Design review of an antibody Fv against cold shock protein CspA

Target, CspA from Alphaproteobacteria: MATGTVKWFNRAKGYGFIEPEDGSKDAFVHISAVQNAGMETLDEGQKIQYDLVEGANGKSSAENIVDQGSGGDAPVAAPTEAPADDAGDGDDAVDAEEE

Starting Fv, with VH and VL each numbered sequentially: VH: QVQLVQSGAEVKKPGSSVKVSCKASGYIFDDFEVHWVRQAPGQGLEWIGYILIARQIKEYNQKFKDKATITADESTNTAYMELSSLRSEDTAVYYCARAGGTFTYWGQGTLVTVSS VL: DIQMTQSPSTLSASVGDRVTITCSASSSINGLHWYQQKPGKAPKLLIYTKRPLRSGVPARFSGSGSGTEFTLTISSLQPDDFATYYCHQDDSIPETFGQGTKVEVK

Co-folded model of the target and the binder:
Amino acid sequence: MATGTVKWFNRAKGYGFIEPEDGSKDAFVHISAVQNAGMETLDEGQKIQYDLVEGANGKSSAENIVDQGSGGDAPVAAPTEAPADDAGDGDDAVDAEEE
Amino acid sequence: QVQLVQSGAEVKKPGSSVKVSCKASGYIFDDFEVHWVRQAPGQGLEWIGYILIARQIKEYNQKFKDKATITADESTNTAYMELSSLRSEDTAVYYCARAGGTFTYWGQGTLVTVSS
Amino acid sequence: DIQMTQSPSTLSASVGDRVTITCSASSSINGLHWYQQKPGKAPKLLIYTKRPLRSGVPARFSGSGSGTEFTLTISSLQPDDFATYYCHQDDSIPETFGQGTKVEVK
Repeated sequence: MATGTVKWFNRAKGYGFIEPEDGSKDAFVHISAVQNAGMETLDEGQKIQYDLVEGANGKSSAENIVDQGSGGDAPVAAPTEAPADDAGDGDDAVDAEEE
Repeated sequence: QVQLVQSGAEVKKPGSSVKVSCKASGYIFDDFEVHWVRQAPGQGLEWIGYILIARQIKEYNQKFKDKATITADESTNTAYMELSSLRSEDTAVYYCARAGGTFTYWGQGTLVTVSS
Repeated sequence: DIQMTQSPSTLSASVGDRVTITCSASSSINGLHWYQQKPGKAPKLLIYTKRPLRSGVPARFSGSGSGTEFTLTISSLQPDDFATYYCHQDDSIPETFGQGTKVEVK
């Protein structure tokens, strides 16, 4: 199984791409694989495990998706991407940047 | 270095068709979407549709569903857009763009002029 | 269809000015992108919101906003920044652009 971070997923298009943790090329994921894993969509930045499965055309797709959840990592976000004055929990990275 | 090179300008009569090509060159190591965007003289940008040929996926702006046909030849790394039943209001620069989430690389544009 | 409305349509500014362009979406979107276009040239990607600036884009460009309201800010306008700017949403099909904001010399 590979691990990666959802780069983007577009529910209107019905697919997206995963940025692999090992730095290899982005992995294609179809919404059917997401639904088979019991999810309705993937969120940008979501960590997942998956298998790369080669299809008949020689192109690989992410299958057997497992949400890699909070496997024991404490979510203490003190990165420097936001101004240091407001330390939100990182669930909403909007509007508050102006300072 | 990824480049998108489009076919040259076209002058067409109303009612005819035109096929614009968009050849990708350079290093490509991901699946990519090729989008088509038009810009009428002095106007803004208008999205037409896209193709992801490796996955056999196409989507069109409904406005262009009966006007544009987007195809690609995977073996030559070339996308195509055919415009049918041309009218004067189809006069525009037509761009192809490669998306890896957003439009990072653009072709130089192809001017299609429709006049009698 | 999600309509994207930019404001202002035209803006006169001097080198060194702080420039702010807004983009309003007709319904909530998760992300929005900004392009720069100069006459006779293809658009160039500058910014995607909720993501770091693309490599090779000067630090004076920044994007902000969420929901239906988004802004592009140029902190200190340079001669190379006189151009037309477009916002773009790809969260819904059809993808749509704002009508453009021309930034011109005062």

All structures and binding outcomes here were computed predictions, and none was measured.

Step 1. Carrying VH G101F + VL D90R, the Fv was predicted to bind about as well as the parent sequence. VH G101 had only grazed target W8, whereas the phenylalanine lay against target E81 in a shifted pose, and VH R98 gained a salt bridge to E81. VL position 90 lost its backbone hydrogen bond to target N10 and brought positive charge near target K13. Gains and costs may have cancelled, and neither mutation was kept.

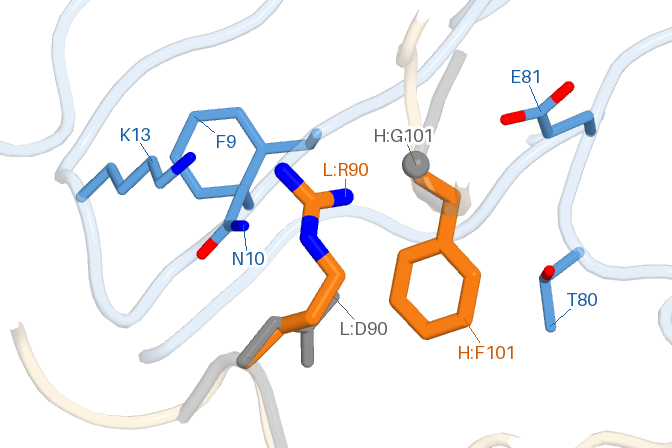
VH G101F + VL D90R near target N10, K13 and E81, with old side chains gray, new ones orange and target residues blue. Only one of the repeated predictions is pictured each time, with dashes for its possible hydrogen bonds; the text goes by what most predictions agree on, which may be fewer bonds.

Step 2. For the VH E33K + Y50E variant, predicted binding deteriorated sharply. VH E33 had formed a salt bridge with target K13, VH Y50 had packed against that lysine, and both had hydrogen-bonded to target Y15. The variant could not be placed reliably. A lysine facing K13 and the loss of a ring were both plausible causes.

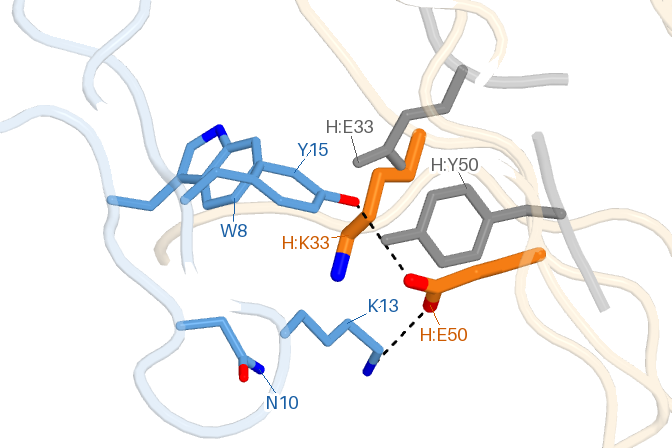
VH E33K + Y50E near target K13 and Y15.

Step 3. The predicted outcome of VH D31W for engagement of the target was a large loss. The aspartate had rested against target F17, and the tryptophan variant had no dependable pose. An aromatic neighbor might seem to invite another ring, but the indole was perhaps too bulky here.

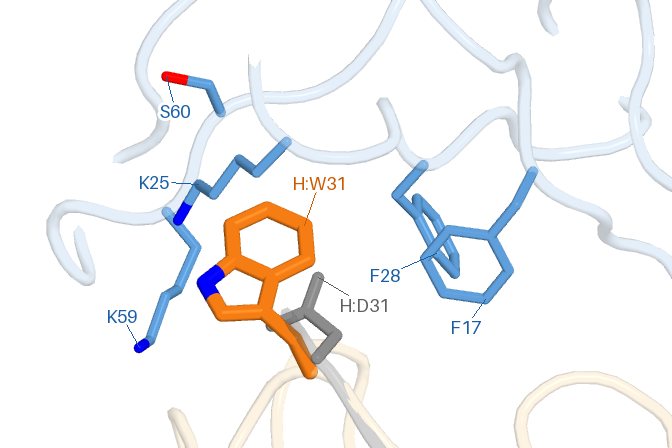
VH D31W near target F17, K25 and K59.

Step 4. With VH R55M + I57M, the Fv was modelled to bind more loosely than the parent sequence. VH R55 had packed against target F28 and hydrogen-bonded to the backbone of target S60. In a different pose, VH M55 touched target F17 and F28 but lacked that bond, while VH M57 kept the isoleucine's contact with target Y15. Flexible nonpolar chains apparently did not make up for what they replaced.

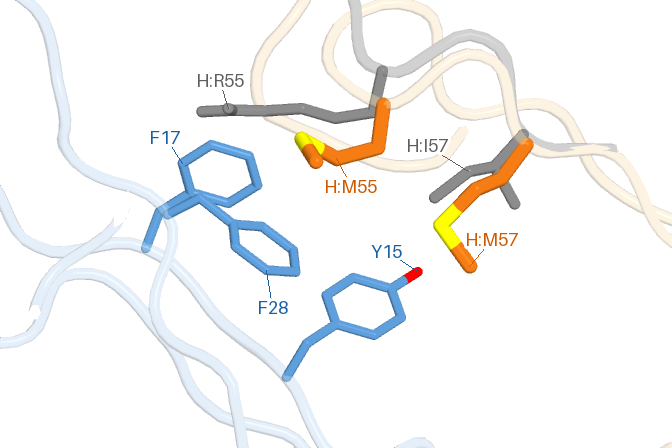
VH R55M + I57M near target Y15, F17 and F28.

Step 5. The bottom line on VH D31K was poorer predicted binding. The lysine only brushed target F17, where the aspartate had packed, and the pose moved, giving VH G100 a backbone hydrogen bond to target W8. With target K25 and K59 in the area, reversing the charge was probably unhelpful.

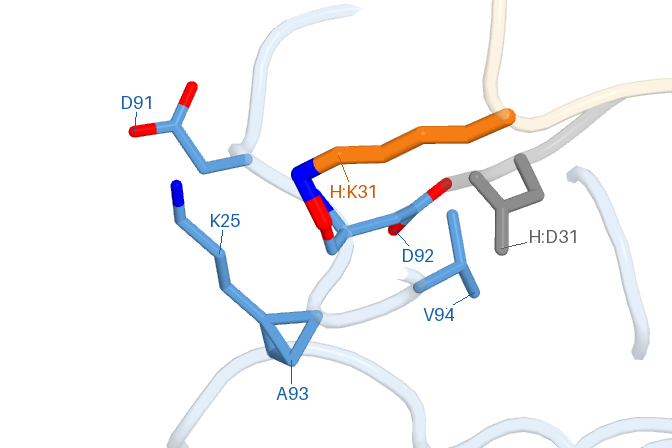
VH D31K with target K25, D92 and V94.

Step 6. Carrying VH L52V, the Fv was predicted to be a far weaker binder than the parent sequence. The leucine had lain against target Y15, and with valine no credible pose emerged. Valine is also nonpolar but is shorter and branches closer to the backbone, which suggested that reach and shape mattered.

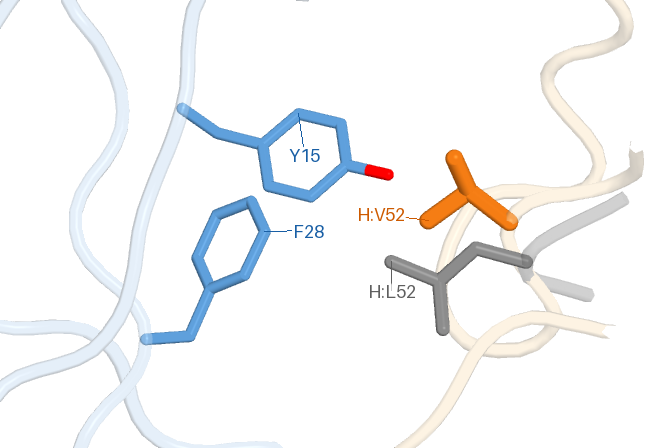
VH L52V near target Y15 and F28.

Step 7. For the VH E33D + A54Y + G101A variant, predicted binding stayed about the same. Previously marginal, VH position 54 now packed against target F17, F28 and K59 and bonded to the S60 backbone, while VH A101 made a backbone hydrogen bond to target N10. However, the shorter VH D33 held target Y15 without the salt bridge to K13, and VH Y50 and R55 lost their hydrogen bonds. The trade appeared even, and the parent sequence stayed.

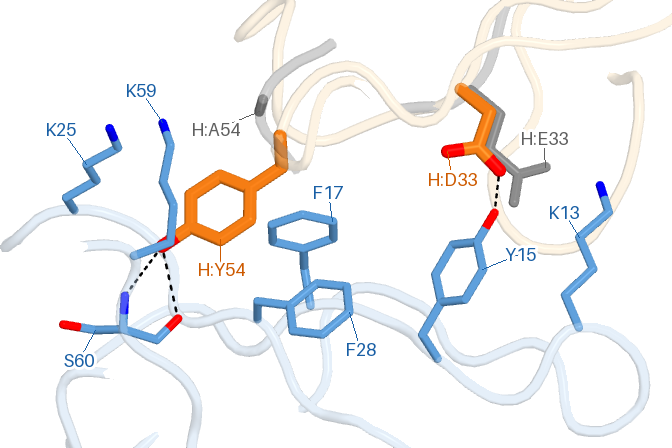
VH E33D and A54Y near target K13, Y15, F17 and F28.

Step 8. The predicted outcome of VH R55S was a large loss of binding. No reliable pose remained. Serine can hydrogen-bond, but it was probably too short to cover target F28 or reach the S60 backbone as arginine had.

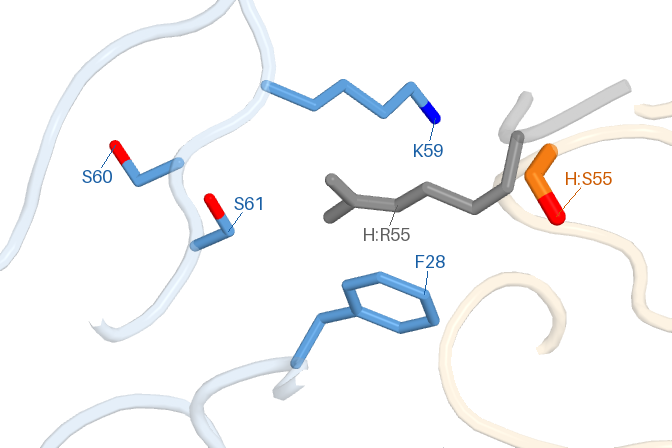
VH R55S near target F28 and S60.

Step 9. With VH G100D + VL E95Q, the Fv was predicted to bind more tightly, and this became the parent sequence. In CDR-H3, a glycine that had scarcely met target W8 became an aspartate that hydrogen-bonded to it and formed a salt bridge with target K7, despite lying near acidic target D26. VL Q95 gave up the glutamate's salt bridge to target K13. The new aspartate contacts seemed the likelier source of the gain, though neither mutation was tried alone.

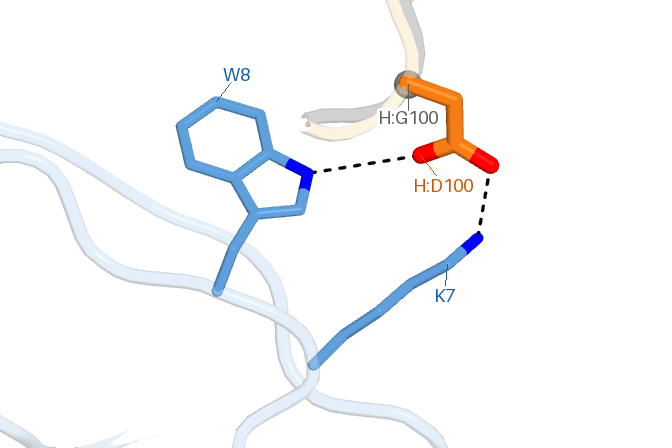
VH G100D near target K7 and W8.

Step 10. The bottom line on VH D31S + VH L52D + VL L53F was much poorer predicted binding. VH D31 and L52 had packed against target F17 and Y15 respectively, while VL L53 had been at the fringe, by target A96. The variant could not be positioned with confidence, so the individual effects were unresolved.

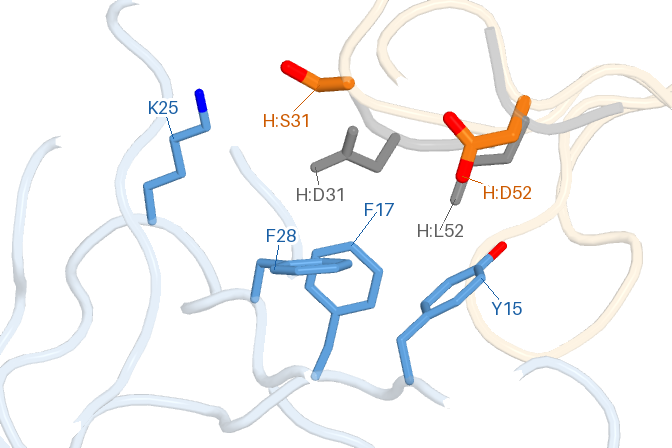
VH D31S and L52D near target Y15, F17 and K25.

Step 11. Carrying VH E33D + R55L + Y105F, the Fv was expected to be a far weaker binder. VH E33 had engaged target K13 and Y15, and VH R55 had covered target F28 while bonding to S60 and S61. VH Y105 had no consistent contact. No trustworthy pose was found, plausibly because shortening the acid and removing arginine's polar end weakened two anchors together.

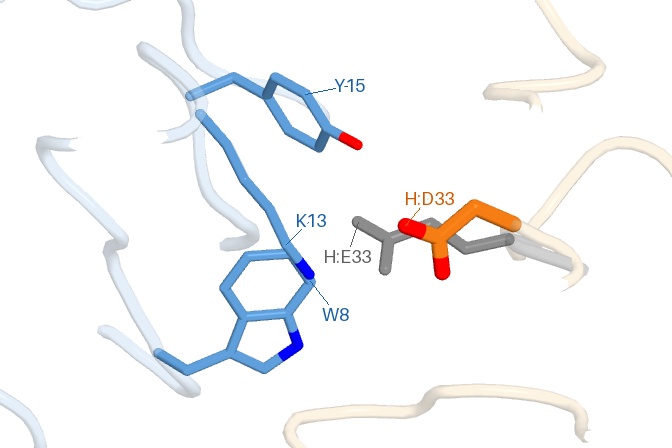
VH E33D near target W8, K13 and Y15.

Step 12. For the VH L52D variant, predicted binding fell steeply. The aspartate hydrogen-bonded to target Y15 instead of packing against it. As the pose shifted, VH D31 left target F17 for a salt bridge with K25, and VH R55 lost its bonds to target S60 and S61. A polar bond seemed a poor substitute for leucine's nonpolar surface, and this mutation alone could have accounted for step 10.

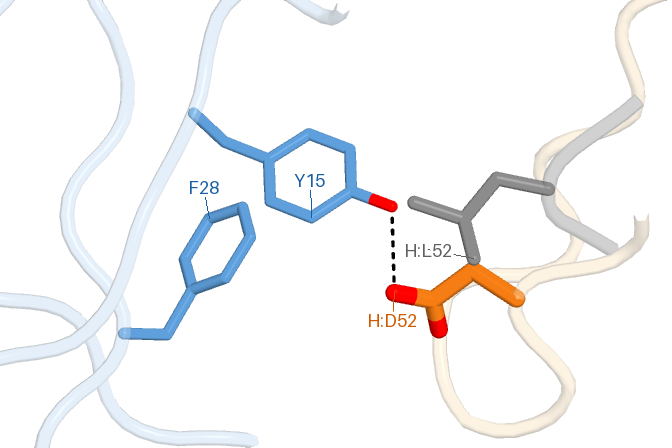
VH L52D near target Y15 and F28.

Step 13. The predicted outcome of VH D31E + L52A was a large loss of binding. The Fv adopted a different pose, with VH E31 against target K25 rather than F17. VH A52 still touched target Y15, but a methyl group offers much less surface than leucine. Keeping the charge at one position and the nonpolar character at the other was evidently insufficient.

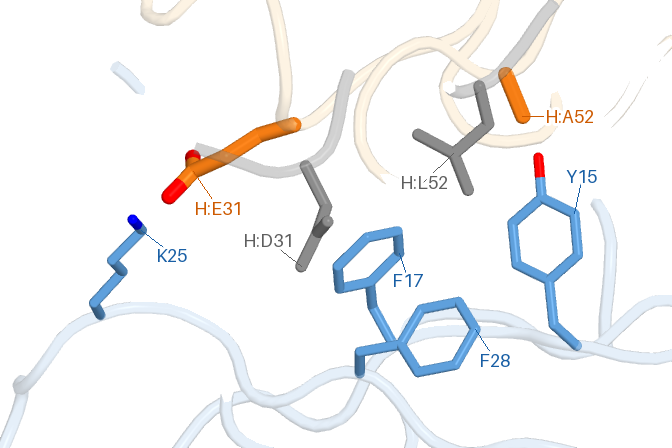
VH D31E + L52A near target Y15, F17 and K25.

Step 14. With VH Y50R + VL S92E, the Fv was predicted to bind far more loosely. VH Y50 had both packed against and hydrogen-bonded to target Y15, whereas VL S92 had merely skimmed target A12. The variant had no reliable pose. Losing the ring and placing a cation near target K13 was the likelier cause, although the pair was not separated.

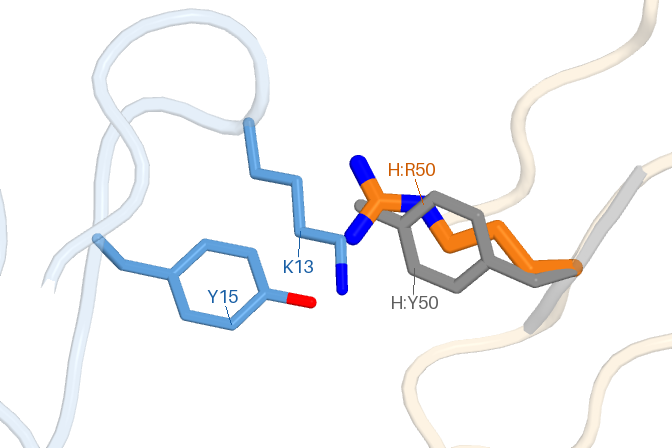
VH Y50R near target K13 and Y15.

Step 15. The bottom line on VL Y48F was improved predicted binding, and it was carried forward. This framework tyrosine had lightly touched target W8 and E44, and the phenylalanine only grazed E44. In the adjusted pose, VH D31 gained a salt bridge to target K25 and VH D100 packed against target K7, while VH D31 and E33 lost packing on target F17 and Y15 respectively. The local contacts did not explain the gain, which may have been indirect.

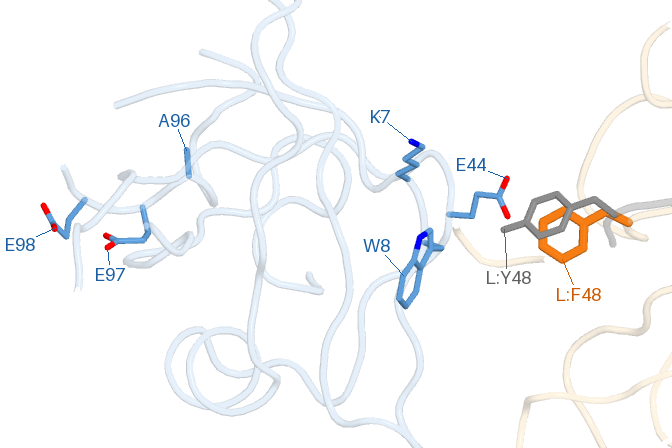
VL Y48F near target W8, E44 and E97.

Step 16. Carrying VH A54G + VH R55Y + VL I93F, the Fv was predicted to be a stronger binder and became the parent sequence. VH Y55 gave up arginine's hydrogen bonds but spread across target F17, F28 and K59, as suits a broad ring on an aromatic face. VH G54 made a backbone hydrogen bond to target N57, which alanine had hardly touched. VL F93 packed against target A12 and K13, where isoleucine had only brushed A12. VH D30 and D31 also gained salt bridges to target K59. No single mutation could be credited.

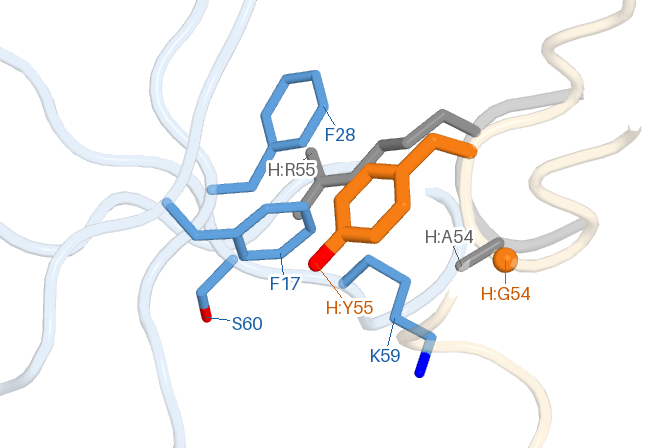
VH A54G + R55Y near target F17, F28 and K59.

Step 17. For the VH L52T variant, predicted binding deteriorated. The leucine by then lay against both target Y15 and F17, whereas threonine kept only a faint contact with Y15 in a shifted pose. Like valine, aspartate and alanine, it probably lacked the necessary nonpolar reach.

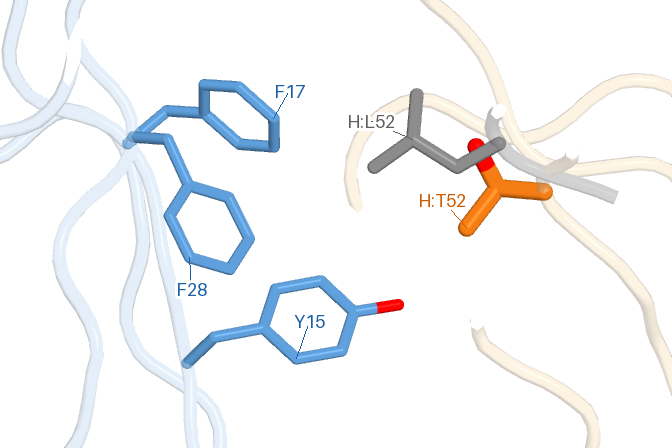
VH L52T near target Y15, F17 and F28.

The best design came from step 16 and combined VH A54G + R55Y + G100D with VL Y48F + I93F + E95Q. It was predicted to bind far better than the starting Fv, with a confidently modelled interface.

Final Fv: VH: QVQLVQSGAEVKKPGSSVKVSCKASGYIFDDFEVHWVRQAPGQGLEWIGYILIGYQIKEYNQKFKDKATITADESTNTAYMELSSLRSEDTAVYYCARADGTFTYWGQGTLVTVSS VL: DIQMTQSPSTLSASVGDRVTITCSASSSINGLHWYQQKPGKAPKLLIFTKRPLRSGVPARFSGSGSGTEFTLTISSLQPDDFATYYCHQDDSFPQTFGQGTKVEVK

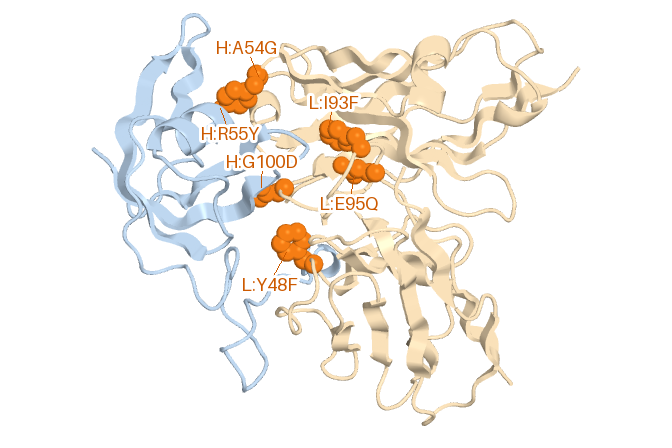
The final complex, with the target pale blue, the Fv pale orange and side chains that differ from the start as orange spheres.

The predictions favored covering the target's aromatic Y15, F17 and F28 with substantial side chains: leucine at VH 52, isoleucine at VH 57 and tyrosines at VH 50 and 55. Leucine had the clearest support, since every replacement fared worse. At VH 55, arginine served and tyrosine accompanied a gain, while variants with serine, leucine or methionine lost ground.

Around that patch, the predictions favored acids facing the target's lysines: VH E33 for K13, VH D100 for K7, VH D31 for K25 and K59, and VH D30 for K59. VH E33 and Y50 also hydrogen-bonded to target Y15. On the light chain, VL F93 covered target A12 and K13, and VL R51 and K44 paired with target E44 and E97 respectively. Phenylalanine was preferred to tyrosine at VL 48.

The predictions argued against shorter or polar residues at VH 52, bulk or positive charge at VH 31, and a small side chain at VH 55. On evidence from combined mutations only, they also disfavored shortening or reversing the acid at VH 33 and replacing VH Y50 with a charged residue.